# Review of minibinder variants against PaaI

The target was the bacterial acyl-coenzyme A thioesterase PaaI.

Target sequence: MKNEATSKNLNLAQAVATEMHRLDKHSQYLGMQVKQISPGYAELSLVVREDMVNGLGICHGGVTFSLADTAFAFACNSRNHRTLALNCAITYSAPARIGDILTAVAQEQVLNGKTGVYDVVVSNQHNEKIAMFRGVSYRTRQQIVANITPN

Starting binder sequence: GLEQKKKIKKLTKEIEKLFKQIKKKIEELEKTGKGKTALRHAQIIYSRLVRYFNNEILGKPLTDKTRIKMLEELKDDAQDLKKKVEEELKRVN

In silico complex, binder last:
């Protein structure tokens, strides 16, 4: 049973994601869709287009990185603290190909004062892991959605 | 009003002083040749705070009340960064 603070936090996370996605021309160009947002959590997807692959039909690792990085950004900003990326690292575990549906799930692992660590798993439509990503974040006191108190 | 504008001037000067102090300490850390990850993080944070100050606070039409709130938040962020760099300098010395 949810209390008012839990519902407020979910609504805030969704409002931040809406504003971020509205302003993010690159995520829109890459066809990213925001599937689910909650505090410290983000799920985004895209479909691998033919203009995203190399000469072997394999999705460029930069596209996969962009998806994971965007999911990381949405998760770490989800409490309305404007949050900076300090480190990002990705490990690719399987190729992605034309027509694949890639889903990135970002989950907060630690939030210790201003520093956060987030893991993102990118999977295809068959639940095969395509990449694993870790982001290290730094929270500022600034906001994404103006005049709403961060949580 | 006049009281709000005086507070904006005071906060702006305080932030500019903090930025000079932070820059000096970042240069000091760089000269040690140590703490390279912390140095890189401090440079990233510093650059973003300076850009925010110039572009979003000084460079935008804001009400005095909003500008004061943003300046107070930025002052706190700058103080946090200064402390972060000072702690790293102690660690590597």
């Amino acid at each position: 049973m949810k209390n008012e603070a839990t519902s407020k936090n979910l609504n805030l996370a969704q409002a931040v994601a809406t504003e971020m996605h509205r302003l993010d021309k690159h995520s829109q160009y890459l066809g990213m869709q925001v599937k689910q947002i909650s505090p410290g959590y983000a799920e985004l997807s895209l479909v691998v287009r033919e203009d995203m692959v190399n000469g072997l039909g394999i999705c460029h690792g930069g596209v996969t990185f962009s998806l994971a990085d965007t999911a990381f950004a949405f998760a770490c900003n989800s409490r309305n603290h404007r949050t900076l990326a300090l480190n990002c690292a990705i490990t690719y575990s399987a190729p992605a190909r034309i027509g694949d549906i890639l889903t990135a799930v970002a989950q907060e692992q630690v939030l210790n004062g201003k520093t956060g660590v987030y893991d993102v798993v990118v999977s295809n439509q068959h639940n095969e892991k395509i990449a694993m990503f870790r982001g290290v974040s730094y929270r500022t006191r600034q906001q994404i959605v103006a005049n709403i108190t961060p949580n | 009003g006049l009281e709000q504008k005086k507070k904006i001037k005071k906060l702006t000067k305080e932030i500019e002083k903090l930025f000079k102090q932070i820059k000096k300490k970042i240069e000091e850390l760089e000269k040690t040749g140590k703490g390279k990850t912390a140095l890189r993080h401090a440079q990233i944070i510093y650059s973003r705070l300076v850009r925010y100050f110039n572009n979003e606070i000084l460079g935008k039409p804001l009400t005095d009340k909003t500008r004061i709130k943003m300046l107070e938040e930025l002052k706190d962020d700058a103080q946090d960064l200064k402390k972060k760099v000072e702690e790293e300098l102690k660690r590597v010395n």

All structures and binding effects described here were predicted by computation, and none was measured in a laboratory.

## Round 1: D77Q

D77Q replaced an aspartate on binder helix 3 with a neutral amide. The starting design had no reliable placement on the target, so D77 had no assignable contacts. As modeled, the substitution appeared to impair binding. The variant could not be placed reliably either, which left the result unexplained, and the starting design remained the parent.

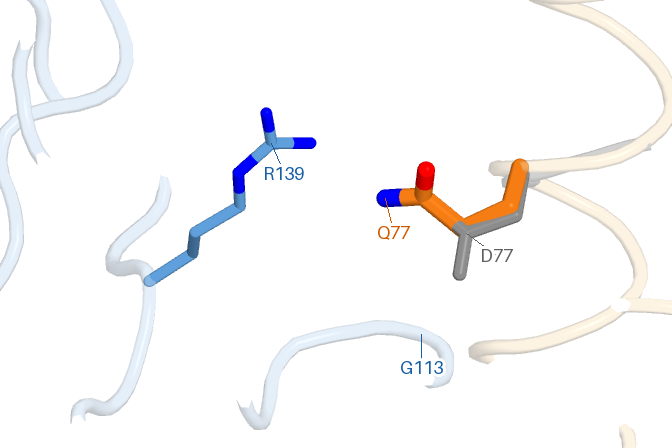
D77Q near target G113 and R139, with the old binder laid onto the new pose, the old side chain gray, the new one orange and target residues blue. The close-ups each come from a single predicted structure, whose polar contacts are dashed; the text counts only contacts that most of the models share.

## Round 2: D77S

D77S put a small hydroxyl side chain at the same position, whose partners were still unknown. In a word, the prediction was worse. Again there was no trustworthy pose to interpret, and the parent kept its aspartate.

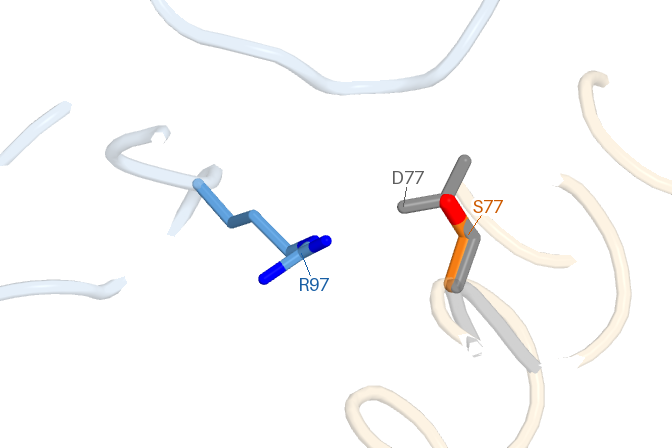
D77S near target R97, with the old binder laid onto the new pose.

## Round 3: I44E

I44E exchanged a hydrophobic residue on binder helix 2, also without assignable contacts, for an acidic one. After the substitution, predicted affinity was lower. The complex remained too uncertain to supply a reason, and I44 was retained.

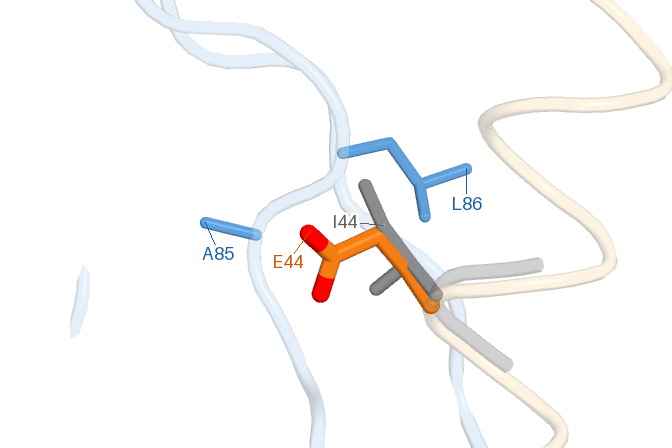
I44E with target A85 and L86.

## Round 4: D76A

D76A trimmed another helix 3 aspartate, with no known partner, to a methyl group. Its computed effect on binding was favorable, and the variant became the parent.

The binder now adopted a credible pose, with A76 resting against target R141 and hydrogen bonding to it through the binder backbone. Alanine may have stabilized the helix or eased charge crowding among binder E73, D77 and D80, while leaving room for the arginine to approach.

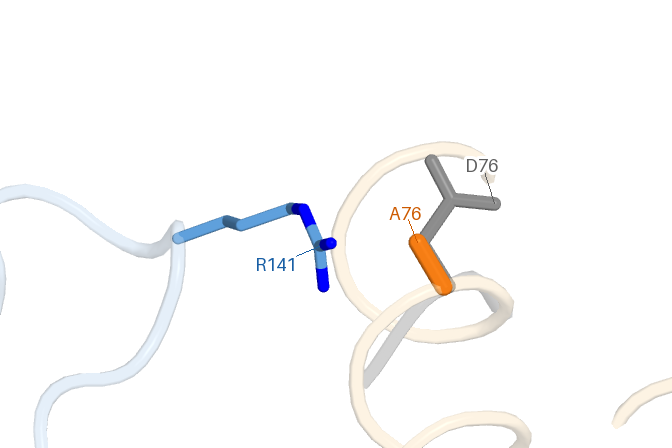
D76A with target R141.

## Round 5: D77H and D80Q

D77H and D80Q removed two acids from helix 3. In the parent, D77 lay against target T140 and R141, forming a salt bridge with R141 and a hydrogen bond to its backbone. Binder D80 leaned on target K114 and formed salt bridges with K114 and R141.

The pair seemed to hurt predicted binding badly and was dropped. The variant had no dependable pose, probably because it no longer complemented this positively charged patch, although the round could not apportion the damage between the substitutions.

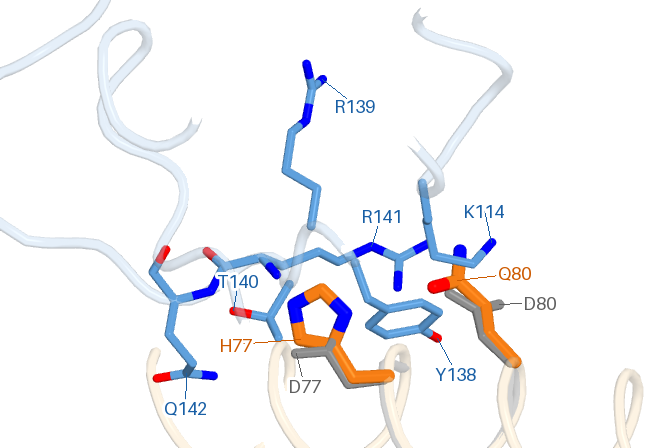
D77H and D80Q laid onto the parent's pose, with target residues including K114, T140 and R141.

## Round 6: L49N

L49N introduced a polar amide on helix 2, where the leucine had only grazed target T140. In the model, it appeared to impair binding severely, and the parent was unchanged.

No reliable pose remained. The loss of so marginal a contact hardly explained this, though leucine may have been supporting the helix or its position in this parent.

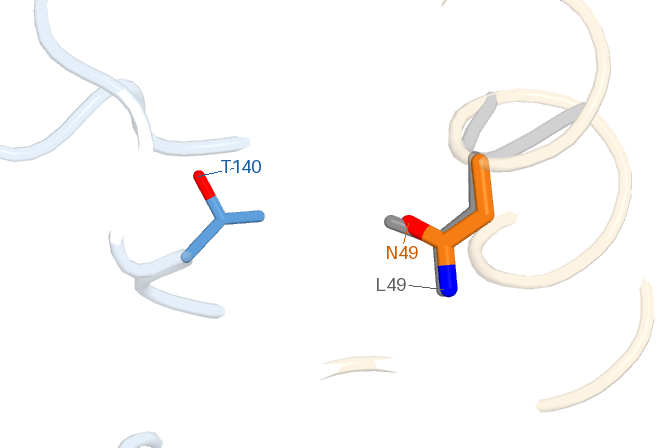
L49N laid onto the parent's pose, with target T140.

## Round 7: R48H and E73D

R48H changed a helix 2 arginine that lay against target L84, while E73D shortened a helix 3 acid that touched target R141. In short, predicted binding was far better, and both substitutions were carried forward.

Binder H48 kept the L84 contact and added a hydrogen bond to target Q142, and binder D73 stayed against R141. A compact ring with polar nitrogens plausibly suited a site between a leucine and a glutamine. Neither substitution was tried alone, however, so the gain belonged to the pair.

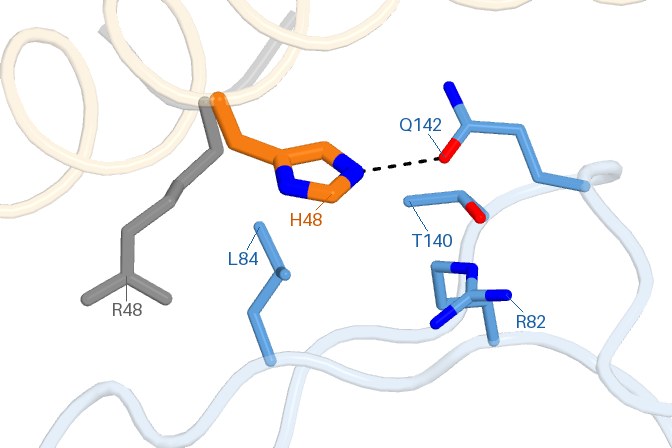
R48H with target R82, L84, T140 and Q142.

## Round 8: H41F

H41F placed a nonpolar ring on helix 2, where histidine had contacted L86 on a target strand. Afterward, expected affinity was about the same, and the parent kept H41.

The phenylalanine touched both L86 and neighboring target N87. Either ring apparently covered the leucine adequately, and the wider contact brought no clear benefit.

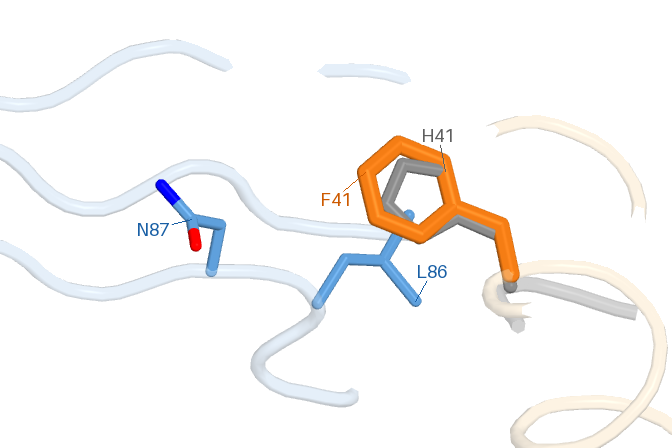
H41F with target L86 and N87.

## Round 9: I45M

I45M replaced a branched helix 2 side chain that sat against target strand residues L86 and Y138. The modeled effect was unfavorable, so I45 stayed.

Methionine kept Y138 but traded L86 for target T140. Elsewhere, binder D77 gained a hydrogen bond to target Q142, and binder D80 lost its close packing with target K114. The more rigid isoleucine probably fitted the strand surface better than a flexible chain of similar hydrophobicity.

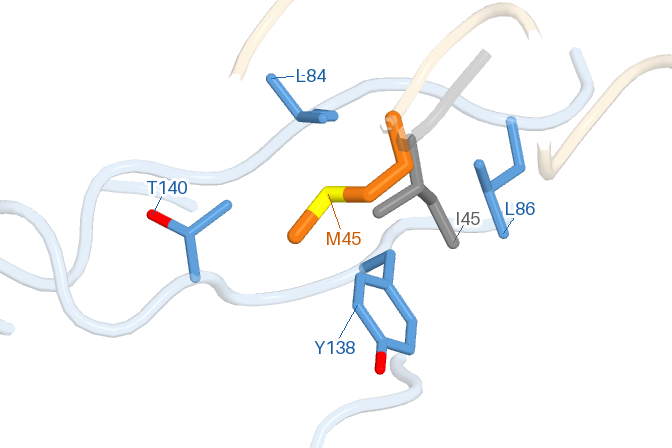
I45M with target L84, L86, Y138 and T140.

## Round 10: Y52R

Y52R put a positive charge on helix 2, where tyrosine had rested against Q142 in a target loop. It seemed not to matter much for predicted binding and was not adopted.

The arginine still touched Q142 and also hydrogen bonded to it, but binder H48 lost its own bond to that residue. The gain and the loss may simply have canceled.

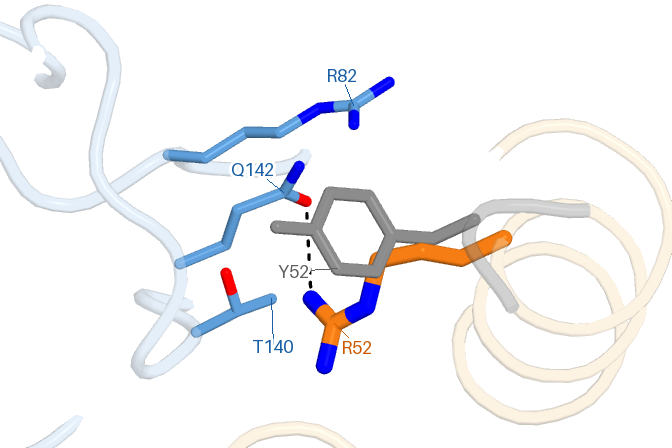
Y52R with target R82, T140 and Q142.

## Round 11: L49N

L49N was tried again, now in a parent carrying H48 and D73, where the leucine brushed target Q142. In this setting it appeared to enhance modeled binding, and the variant became the parent.

Binder N49 hydrogen bonded to Q142, and binder D77 gained a bond to the same glutamine. The parent differed from that of round 6 only by R48H and E73D, which may have settled the target loop within reach of the short amide. The value of this substitution thus depended on the rest of the binder.

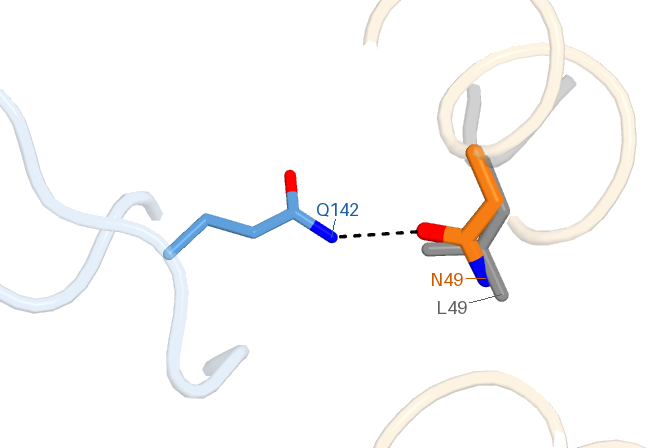
L49N with target Q142.

## Round 12: D77L

D77L swapped a helix 3 carboxylate for a hydrocarbon of similar shape. D77 had contacted target T140 and R141, paired with the charge of R141, and hydrogen bonded to the R141 backbone and to target Q142. Put briefly, the prediction was far worse, and the variant was discarded.

The binder could no longer be placed with confidence. Leucine could supply none of those polar interactions, and the earlier setbacks with glutamine and serine suggested that a neutral polar group was also insufficient here.

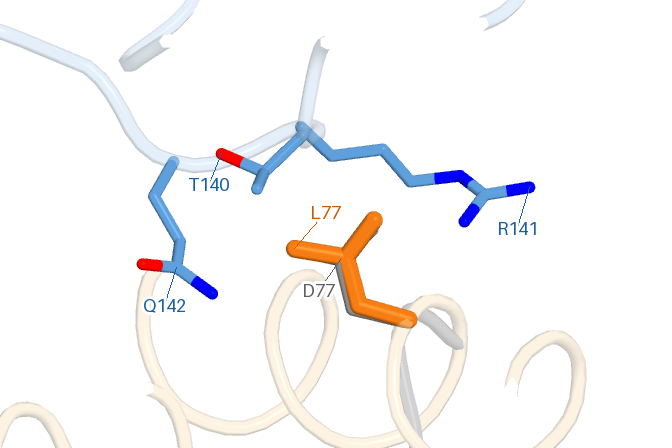
D77L laid onto the parent's pose, with target T140, R141 and Q142.

## Round 13: N54Y

N54Y added a large aromatic side chain at a helix 2 position with no persistent target contact. After the change, computed affinity was essentially the same, and N54 was kept. Tyrosine found no lasting partner either, presumably because the position lay outside the interface.

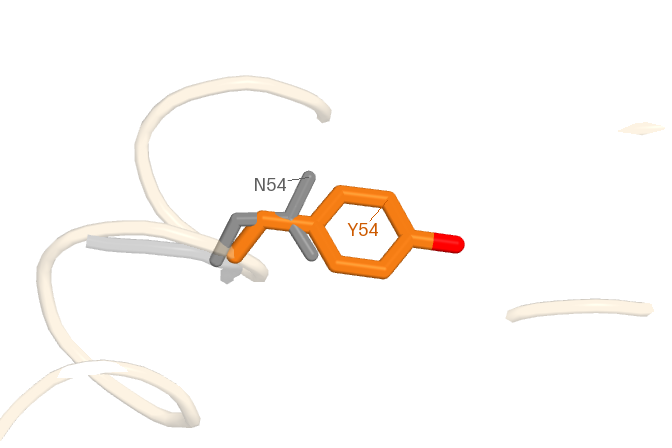
N54Y, with no target residue close enough to be drawn.

## Round 14: H48W

H48W enlarged the helix 2 ring that lay against target R82 and L84 and hydrogen bonded to target Q142. For predicted binding, this was unfavorable, and the parent retained H48.

Tryptophan spread across target R82, L84, T140 and Q142, and binder I44 came against target L86. Binder Y52 and the backbone of binder M70 gained hydrogen bonds to Q142, but those from positions 48, 49 and 77 disappeared. The bulky ring probably rearranged a polar network that was worth more than the added packing.

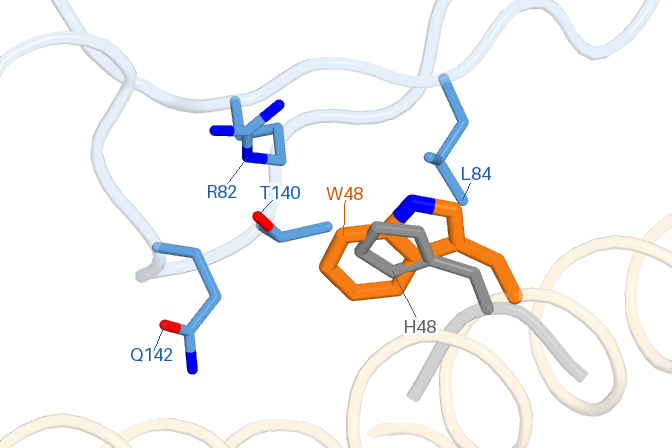
H48W with target R82, L84, T140 and Q142.

## Round 15: K69H and D80E

K69H and D80E both altered helix 3. K69 had made only glancing contact with target Q143, whereas D80 lay against target K114 and bridged the charges of K114 and R141. Together, the substitutions seemed to hurt modeled binding greatly, and neither was kept.

Binder H69 had no stable contact. Binder E80 preserved the salt bridges but lost the packing against K114. Elsewhere, binder A76 lost its backbone bond to R141, binder D77 exchanged its bond to target Q142 for a salt bridge with K114, and binder I44 met target L86. The longer acid may have shifted the helix against the target loop, but a contribution from K69H could not be excluded.

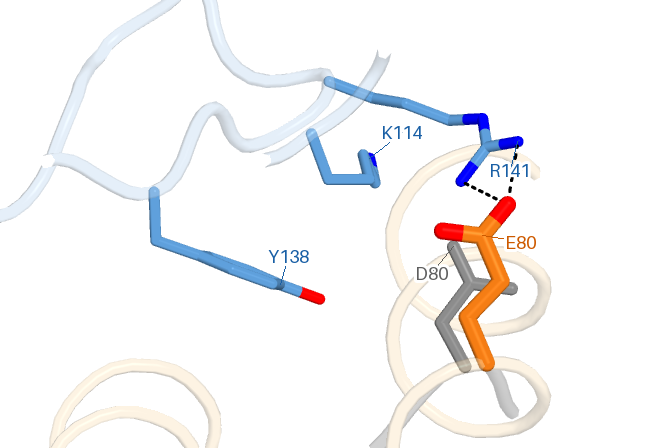
D80E with target K114, Y138 and R141.

## Round 16: D80A

D80A removed the helix 3 carboxylate that paired with target K114 and R141. After this substitution, predicted affinity was far lower, and the parent stood.

No convincing pose survived. Because D80 changed alone, the result suggested that its salt bridges helped anchor the binder. The same aspartate-to-alanine change had opposite predicted effects at positions 76 and 80, about one helical turn apart.

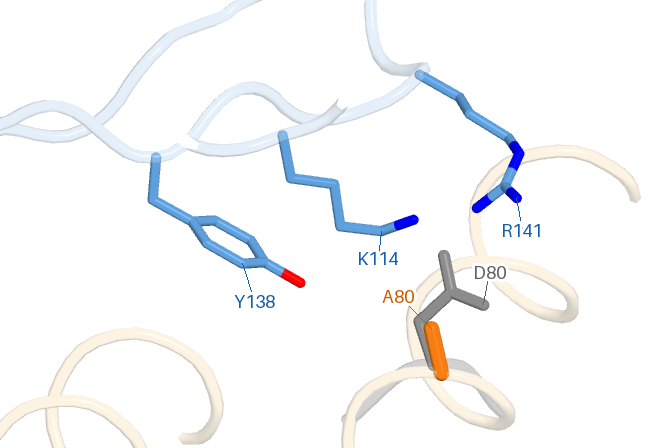
D80A laid onto the parent's pose, with target K114, Y138 and R141.

## The resulting design and the target's preferences

The best design overall was the round 11 variant, which carried R48H, L49N, E73D and D76A. Its predicted binding was far better than that of the starting design, and its interface was modeled with confidence.

Final binder sequence: GLEQKKKIKKLTKEIEKLFKQIKKKIEELEKTGKGKTALRHAQIIYSHNVRYFNNEILGKPLTDKTRIKMLEDLKADAQDLKKKVEEELKRVN

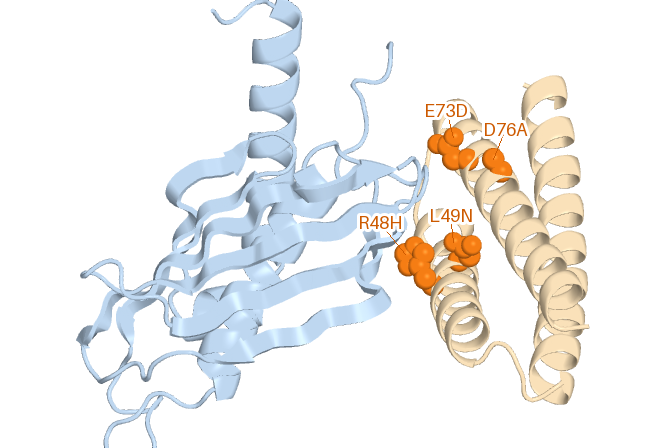
The whole final complex, with the target pale blue, the binder pale orange and side chains that differ from the start shown as orange spheres.

On helix 3, the predictions favored short acids facing the target's basic loop residues. Binder D77 engaged both the side chain and backbone of target R141, while binder D80 paired with target K114 and R141. A small alanine at position 76 suited close approach to R141. Binder D73 also lay against that arginine, though its separate contribution was unknown.

On helix 2, they favored packing against the target's strands and compact polar groups around target Q142. Branched, hydrophobic I45 covered target Y138. Binder H41 touched target L86 and, in the final model, hydrogen bonded to target N87. Binder H48 rested against target R82 and L84 and joined binder N49 and D77 in bonding to Q142, while binder Y52 lay across R82 and Q142. Phenylalanine at 41, arginine at 52 and tyrosine at 54 were tolerated without clear gain.

The predictions argued against removing the charge at binder position 77 or 80, and against glutamate at 44, methionine at 45 or tryptophan at 48. Lengthening D80 was suspect, although it was tried only alongside K69H. Asparagine at 49 was favored only with H48 and D73 in place, when it could join the hydrogen bonds around target Q142.